# Editing a minibinder against a Ralstonia single-stranded DNA-binding protein

The target was a single-stranded DNA-binding protein from Ralstonia, or possibly one domain of it. The binding site lay mostly on its β-strands, where nonpolar side chains mixed with polar and charged ones, and extended toward the acidic C-terminal end.

Target sequence: MIDVLIAGTVSNEPRERLGDDGRPRARVNLTALDGSGKVQLISCTSGNPEARRALTRLHVGDSVAISGRATLHVYQRREDATRAAILRVSVNRVLTQRGDDDFDDFE

Starting binder, 79 residues long: SMKKLKVELIMNPKYKASLKRILDVFRKNGVNVKAEFVEGKELIAKINLKAKTQKMKDWKKEFFQLFARLVGAKVEIES

Backbone model:
């Protein structure tokens, strides 16, 4: 089990697709800084219905924090045959003002 | 009408930047966050937040509990 907490920026508009189990899932990418300060792309998929609703309300450029379980997906790049990795996260919770109708105002 | 959350973390100082990034996400999302840091062999972070609803307060608690678990910090949360 790889538990993660990621603070990042939404990099694309969320989309809904059927998962392999036939259940609807939200998908969205984030960018985040890793421990060396390099920008990484994080592939997020909803891990439950509440996360699905929260993810589908996001917009490009939103600052978010997510919690979830990660897997490392290793693939070979077509362009140069080098190996690359992407962190895939099954999202449990989303911290964002767009995640519900009750958000904290700064006043 | 605002719910208050007080968080104290005792943690390795090397994770201070990671904690600050989380606090920055809260601030960018309109959350009033006050944080005080006491430097030493371990970092003591005293964080005060507000939330409109109990649900938002519980989500914020969850993130701090998870953060503490991931970095090996001691955490106390007062409501």
């Amino acid at each position: 089990m790889i538990d993660v907490l990621i603070a990042g920026t939404v990099s694309n508009e969320p989309r809904e697709r059927l998962g392999d189990d036939g259940r609807p899932r939200a998908r969205v990418n984030l960018t985040a800084l890793d421990g060396s300060g390099k920008v990484q792309l994080i592939s997020c998929t909803s891990g439950n219905p509440e996360a699905r609703r929260a993810l589908t309300r996001l917009h490009v450029g939103d600052s978010v924090a997510i919690s979830g379980r990660a897997t490392l997906h290793v693939y070979q790049r077509r362009e140069d045959a080098t190996r690359a990795a992407i962190l895939r996260v099954s999202v449990n919770r989303v911290l964002t003002q767009r995640g519900d109708d009750d958000f904290d105002d700064f006043e | 009408s605002m719910k208050k959350l007080k968080v104290e973390l005792i943690m390795n100082p090397k994770y201070k930047a990671s904690l600050k990034r989380i606090l920055d996400v809260f601030r960018k999302n309109g959350v009033n966050v006050k944080a005080e840091f006491v430097e030493g062999k371990e970092l003591i972070a005293k964080i005060n937040l507000k939330a409109k609803t109990q649900k938002m307060k519980d989500w914020k608690k969850e993130f701090f509990q998870l953060f503490a678990r991931l970095v090996g910090a001691k955490v106390e949360i007062e409501s």

All structures and binding effects described here came from computational prediction, not from laboratory measurement.

In the starting model, the binder met the target with two helices. On helix 1, I22 lay against target L5, V25 against target V64 and A65, and F26 against target L95. On helix 2, W59 reached target E50, R93 and D100, F63 spanned the strands from target L5 to L95, and L70 covered target D3, V4 and L5. Salt bridges joined binder K55, E62 and R69 to target E50, R93 and D3, respectively.

Each mutant carried one edit to the binder and was compared with the current lead, meaning the best design up to that point. The starting binder held that place first.

## 1. V25W

V25W came out behind in the prediction and was dropped. The valine on helix 1 had rested against target V64 and A65, whereas the tryptophan mutant could not be placed reliably on the target. The large indole ring may have needed more room than was available, but there were no trustworthy new contacts to confirm this.

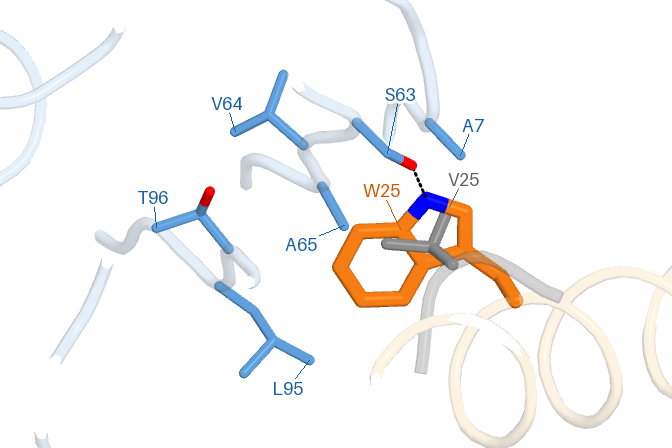
V25W near target V64 and A65, with the old side chain in gray, the new one in orange and target residues in blue. Each close-up shows one of several predicted models, with close polar atoms joined by dashes; a bond that most other predictions lack is treated as absent in the text.

## 2. K52N

With K52N, the ranking was essentially unchanged, so the current lead stayed. This loop lysine had made no consistent contact with the target. Asparagine added a hydrogen bond to target Q97, while binder E62 and L66 lost their packing against target R93 and S67, respectively. The gain and losses may have offset each other.

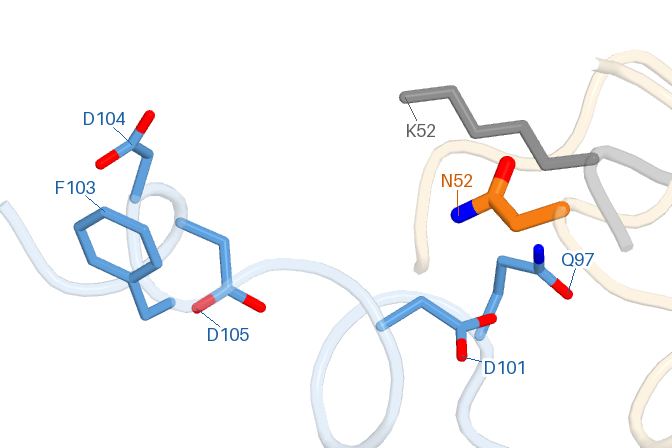
K52N with target Q97, D101, F103, D104 and D105.

## 3. N32R

N32R ranked level with the current lead and was not kept. Neither asparagine nor arginine engaged the target steadily from this spot on strand 2, and binder E62 lost its packing against target R93. Adding positive charge against an acidic target apparently did little without a specific partner.

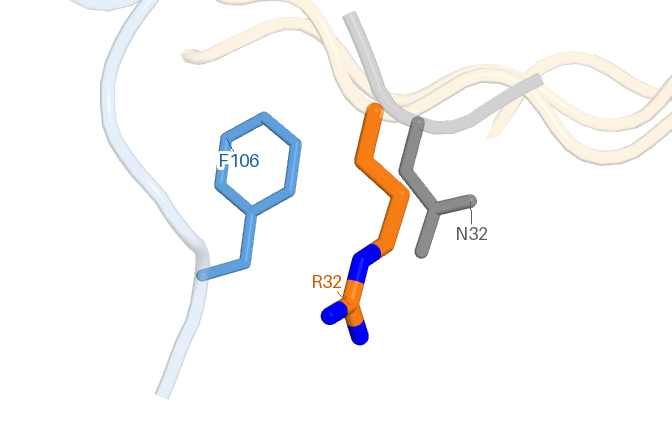
N32R shown with target F106.

## 4. F63Q

The F63Q mutant ranked lower and was set aside. From helix 2, phenylalanine had covered target L5, A65, I66, S67, R93, V94 and L95. Glutamine only touched L95 and hydrogen-bonded to S67. The binder also shifted, bringing its W59 against target F103 but separating its L66 from target L5. A polar amide was probably a poor substitute over this largely nonpolar surface.

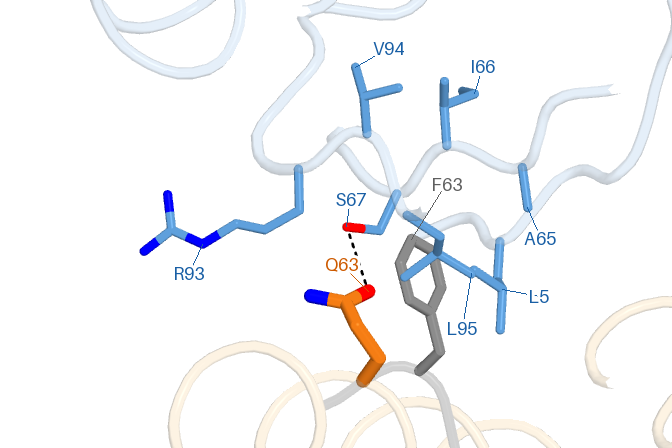
F63Q among target L5, A65, S67, R93 and L95.

## 5. M56Y

M56Y made no real difference to the ranking, leaving the current lead in place. The methionine on helix 2 had only grazed target D100. Tyrosine leaned more fully against it and hydrogen-bonded to the backbone of target G99, so extra contact with this stretch seemed to be worth little.

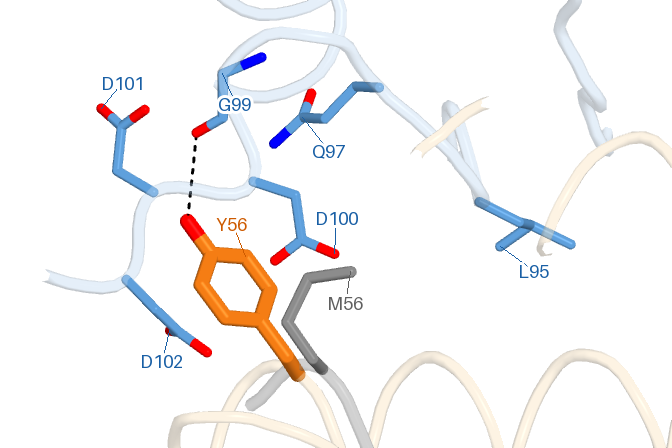
M56Y beside target Q97, G99 and D100.

## 6. N29I

The prediction put N29I about even with the current lead, and the edit was left out. On helix 1, asparagine had hydrogen-bonded to the backbone of target S63 and touched target T96 and Q97. Isoleucine gave up the bond, retained the other contacts and reached target L95, plausibly a fair trade of polar for nonpolar contact.

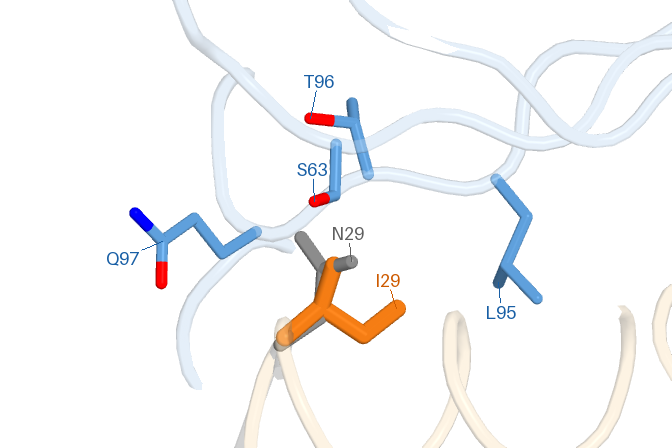
N29I with target S63, L95, T96 and Q97.

## 7. W59L

W59L came out far ahead in the prediction and became the current lead. The tryptophan on helix 2 had lain against target E50, R93 and D100, all charged residues. Leucine kept R93, left the acidic pair and met target L95. A compact aliphatic side chain probably fitted beside that leucine better than a bulky ring had among the charges.

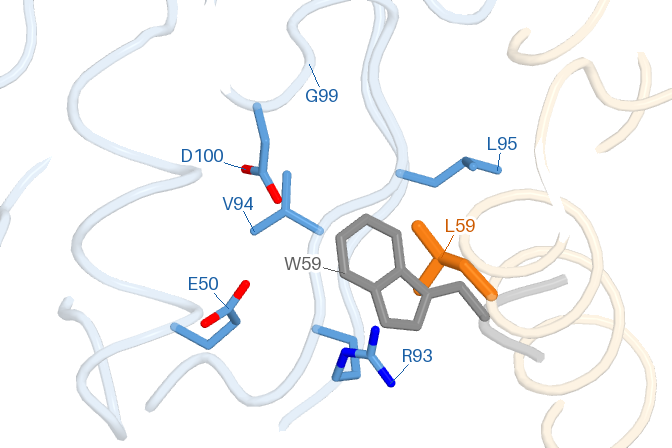
W59L among target E50, R93, L95 and D100.

## 8. I22L

Added to W59L, I22L ranked higher and was carried forward. Both side chains sat against target L5 from helix 1, so the contacts alone did not explain the gain. Leucine branches farther from the backbone than isoleucine and generally suits helices better, and either property could have helped.

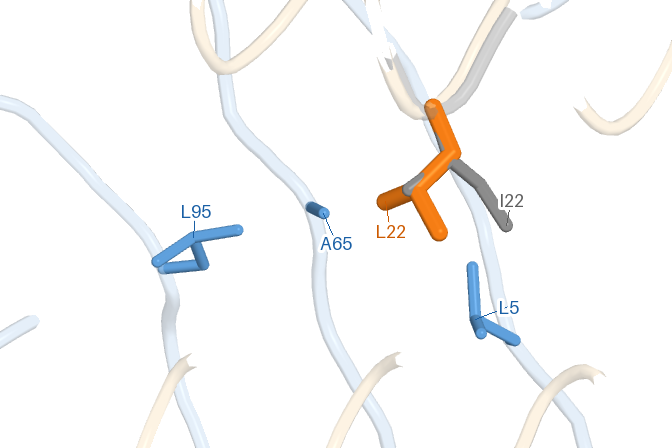
I22L near target L5, A65 and L95.

## 9. M56T

M56T tied with the current lead, which now held W59L and I22L, and was not adopted. In this background, methionine rested against target D100, while the shorter threonine merely brushed target D104. The D100 contact therefore looked dispensable.

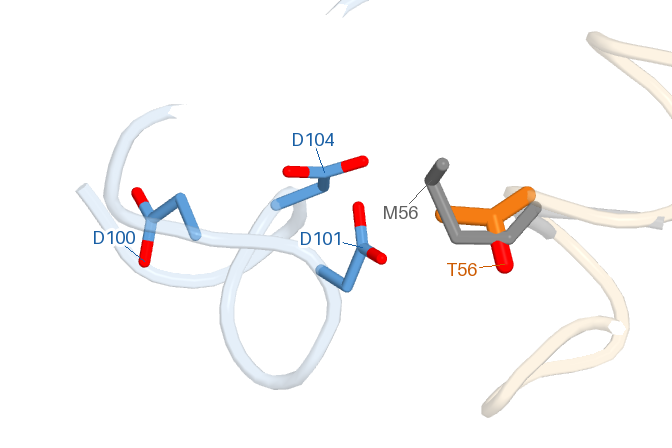
M56T with target D100, D101 and D104.

## 10. N29Y

N29Y left the ranking about where it was and was passed over. Asparagine had hydrogen-bonded to the backbone of target S63 and Q97. Tyrosine kept the S63 bond, still touched Q97 and bonded to target D62. Elsewhere, binder K60 gained contact with target L95, but binder V25 lost target A7 and A65. These and other rearrangements brought no net advantage.

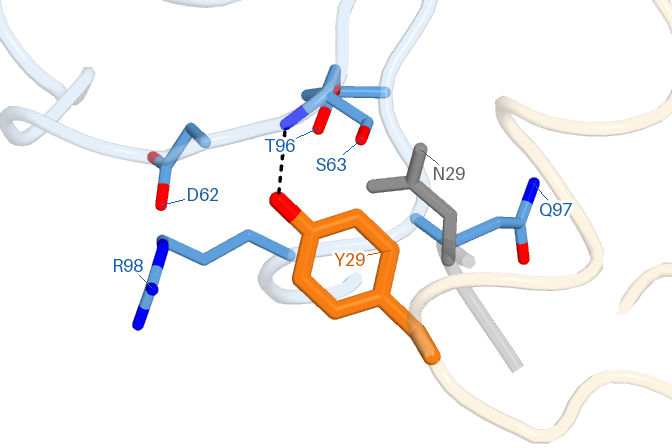
N29Y beside target D62, S63 and Q97.

## 11. V25A

V25A came out neither ahead nor behind, and valine stayed. It had been in contact with target A7, V64 and A65, which alanine only skimmed. Binder N29 gained contact with target L95 as binder L59 lost it. Set beside the first mutant, this suggested that position 25 tolerated shrinking more readily than a large increase in size.

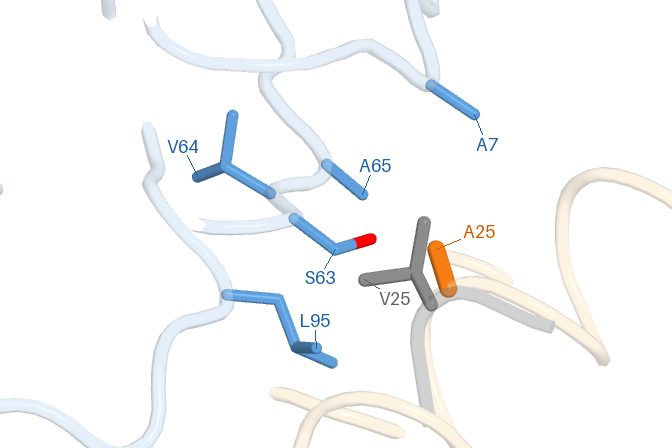
V25A facing target A7, V64 and A65.

## 12. E76K

The charge reversal E76K ranked about the same and was not retained. Neither glutamate nor lysine made steady contact with the target from strand 4, consistent with a position that played little part in the interface.

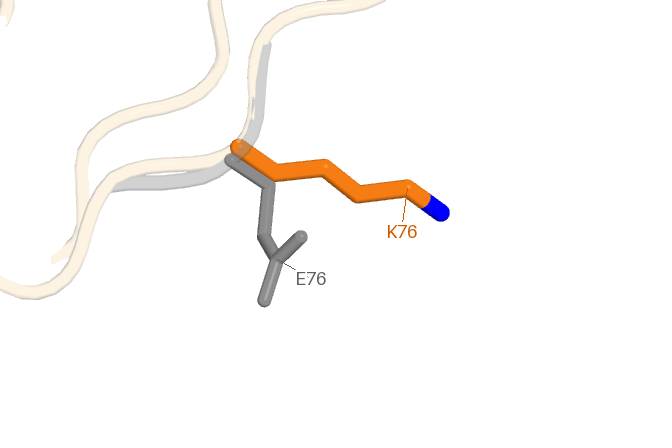
E76K, with no target residue near enough to be drawn.

## 13. L22A

L22A fell far behind in the prediction, so leucine remained. Alanine lost the contact with target L5 and made only a glancing one with target A7. Binder F67 picked up L5, but binder V25, L59 and F63 lost target A65, R93 and I66, respectively. Removing the leucine probably left a gap that disturbed the seating of both helices.

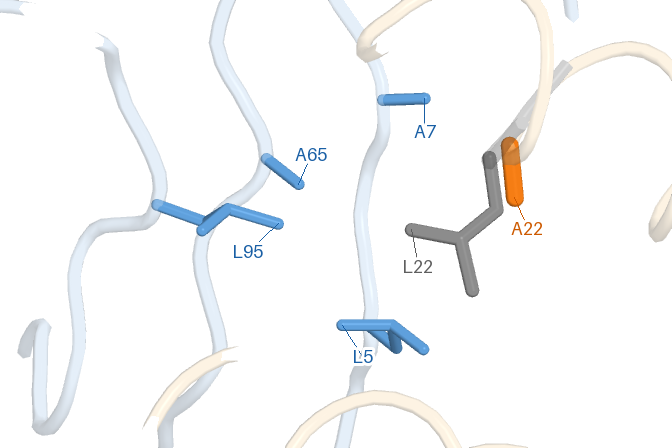
L22A near target L5, A7, A65 and L95.

## 14. R21L

The R21L mutant finished on a par with the current lead and went no further. Arginine on helix 1 had lain along target L33, whereas leucine only just reached target A7. The L33 contact apparently contributed little, and the nonpolar replacement found no substantial surface to cover.

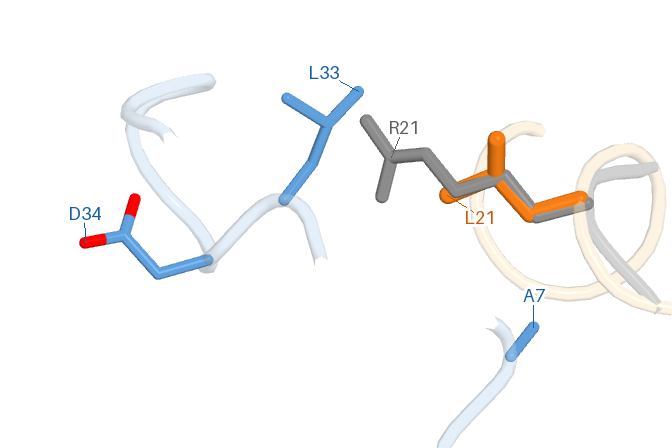
R21L with target A7, L33 and D34.

## 15. M56R

M56R did not appreciably move the ranking, and methionine was kept. Arginine exchanged the contact with target D100 for a hydrogen bond to target Q97, which binder V31 also came to touch. No salt bridge appeared despite the nearby aspartates. With tyrosine, threonine and arginine all tolerated, position 56 seemed largely indifferent to side-chain chemistry.

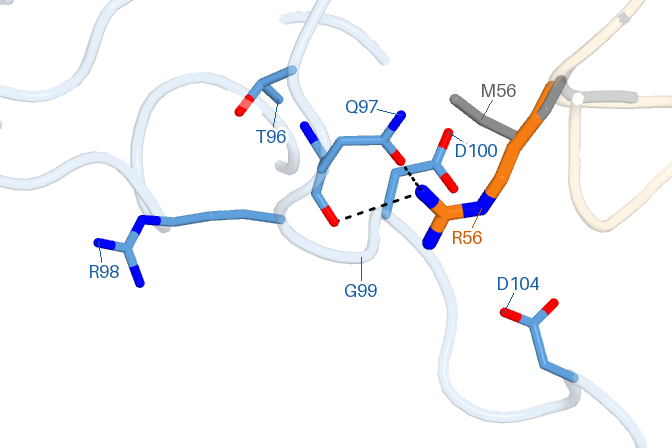
M56R near target Q97, D100 and D104.

## 16. V25W

Made this time alongside W59L and I22L, V25W ranked far lower and was discarded. Tryptophan kept valine's contacts with target A7, V64 and A65, added target L95, and hydrogen-bonded to target S63 and the V64 backbone. However, binder R21 and K28 lost target L33 and S63, respectively, and binder N29 switched from the backbone of S63 to its side chain. The ring probably won its contacts by crowding helix 1, a reminder that more contacts need not mean a better fit.

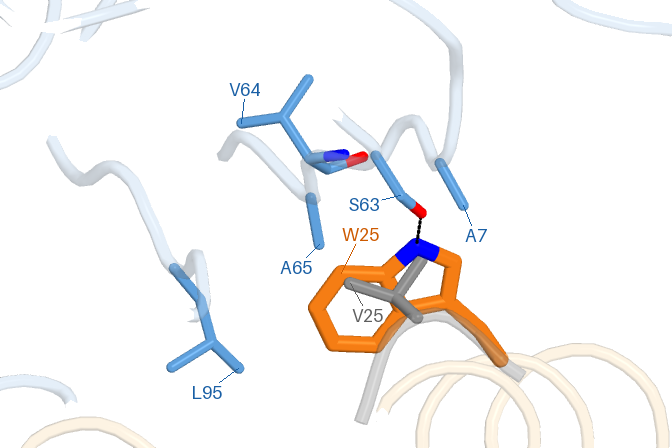
V25W among target A7, S63, V64, A65 and L95.

## 17. L70Y

The prediction placed L70Y behind the current lead, and it was dropped. Tyrosine touched target D3, V4 and L5 just as leucine had. One turn back along helix 2, binder L66 lost target L5 and S67, although binder E62 and F67 gained packing. The larger, more polar ring may have altered how this end of the helix sat.

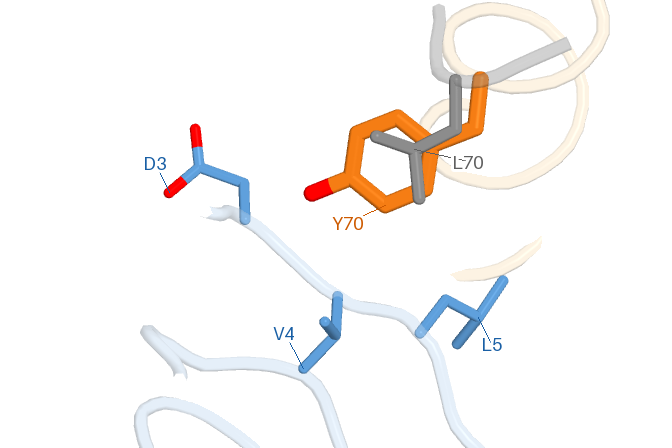
L70Y beside target D3, V4 and L5.

## 18. K60L

K60L came out ahead and joined W59L and I22L in the current lead. Lysine on helix 2 had scarcely reached target L95, but leucine settled against it. Binder N29 and M56 also gained contact with L95, and the backbone of binder K28 hydrogen-bonded to target Q97, while binder L59 lost target R93. Replacing a charge with a nonpolar group probably helped bury L95.

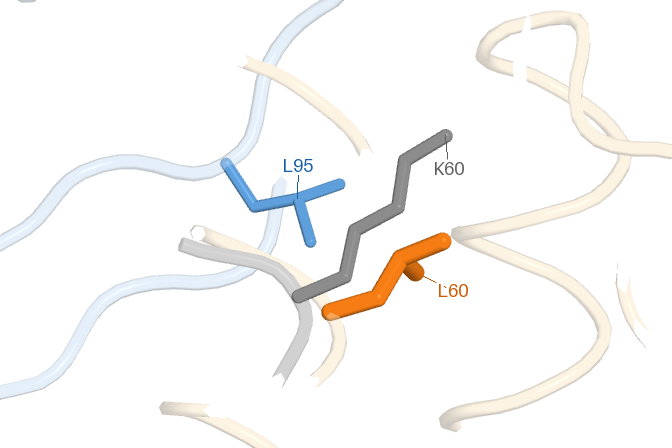
K60L next to target L95.

## 19. F63M

F63M ranked about equal to the current lead, so phenylalanine stayed. Methionine preserved contact with target L5, A65, R93 and L95 but not I66 or S67, and binder F67 gained target L5. Since glutamine had ranked lower in the starting background, nonpolar bulk seemed to matter more here than an aromatic ring.

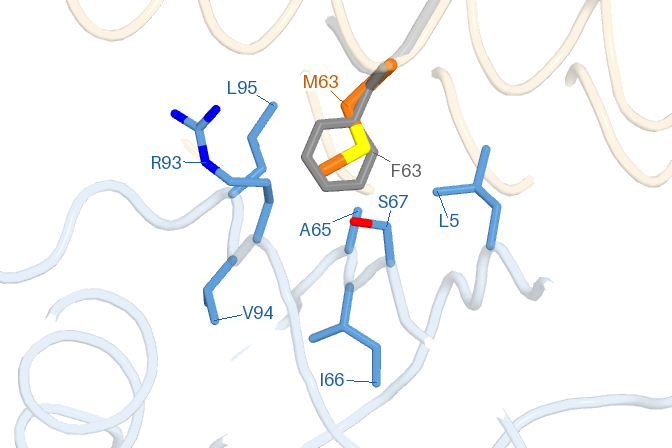
F63M among target L5, A65, I66, S67, R93 and L95.

## The final design

The best design overall carried I22L, W59L and K60L. It ranked far higher than the starting binder, and its interface was predicted with confidence.

Final sequence: SMKKLKVELIMNPKYKASLKRLLDVFRKNGVNVKAEFVEGKELIAKINLKAKTQKMKDLLKEFFQLFARLVGAKVEIES

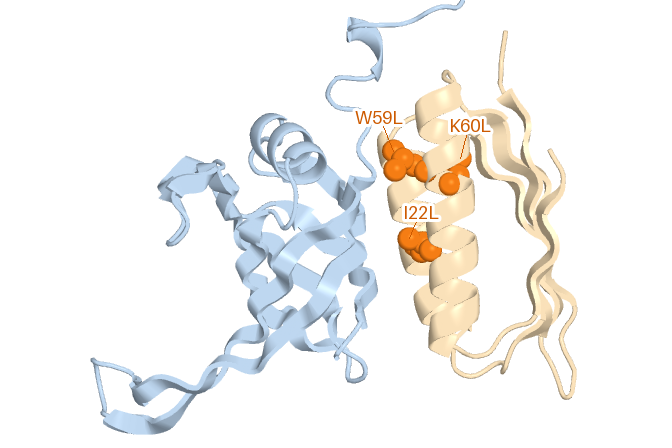
The final complex, with the target in pale blue, the binder in pale orange and side chains that differ from the start as orange spheres.

## What this target wants from a binder

The predictions favored nonpolar coverage of target L5, A65 and L95 by two helices. Leucine was the best residue tried at binder position 22, against target L5, and at positions 59 and 60, against target L95. Binder position 63 bridged those target leucines and accepted phenylalanine or methionine. Position 25 suited a small side chain, valine or alanine, and position 70 favored leucine over tyrosine.

Around this core, binder E62 and R69 kept salt bridges to target R93 and D3, while binder F26 and L66 added nonpolar contact. None of these was edited, so their contributions remained untested. The edits tried at binder positions 21, 29, 32, 52, 56 and 76 changed little, even when they added hydrogen bonds.

For predicted binding, the choices to avoid in the binder were tryptophan at 25 or 59, tyrosine at 70, a side chain as short as alanine at 22, and lysine at 60 or glutamine at 63, where the target offered a largely nonpolar surface.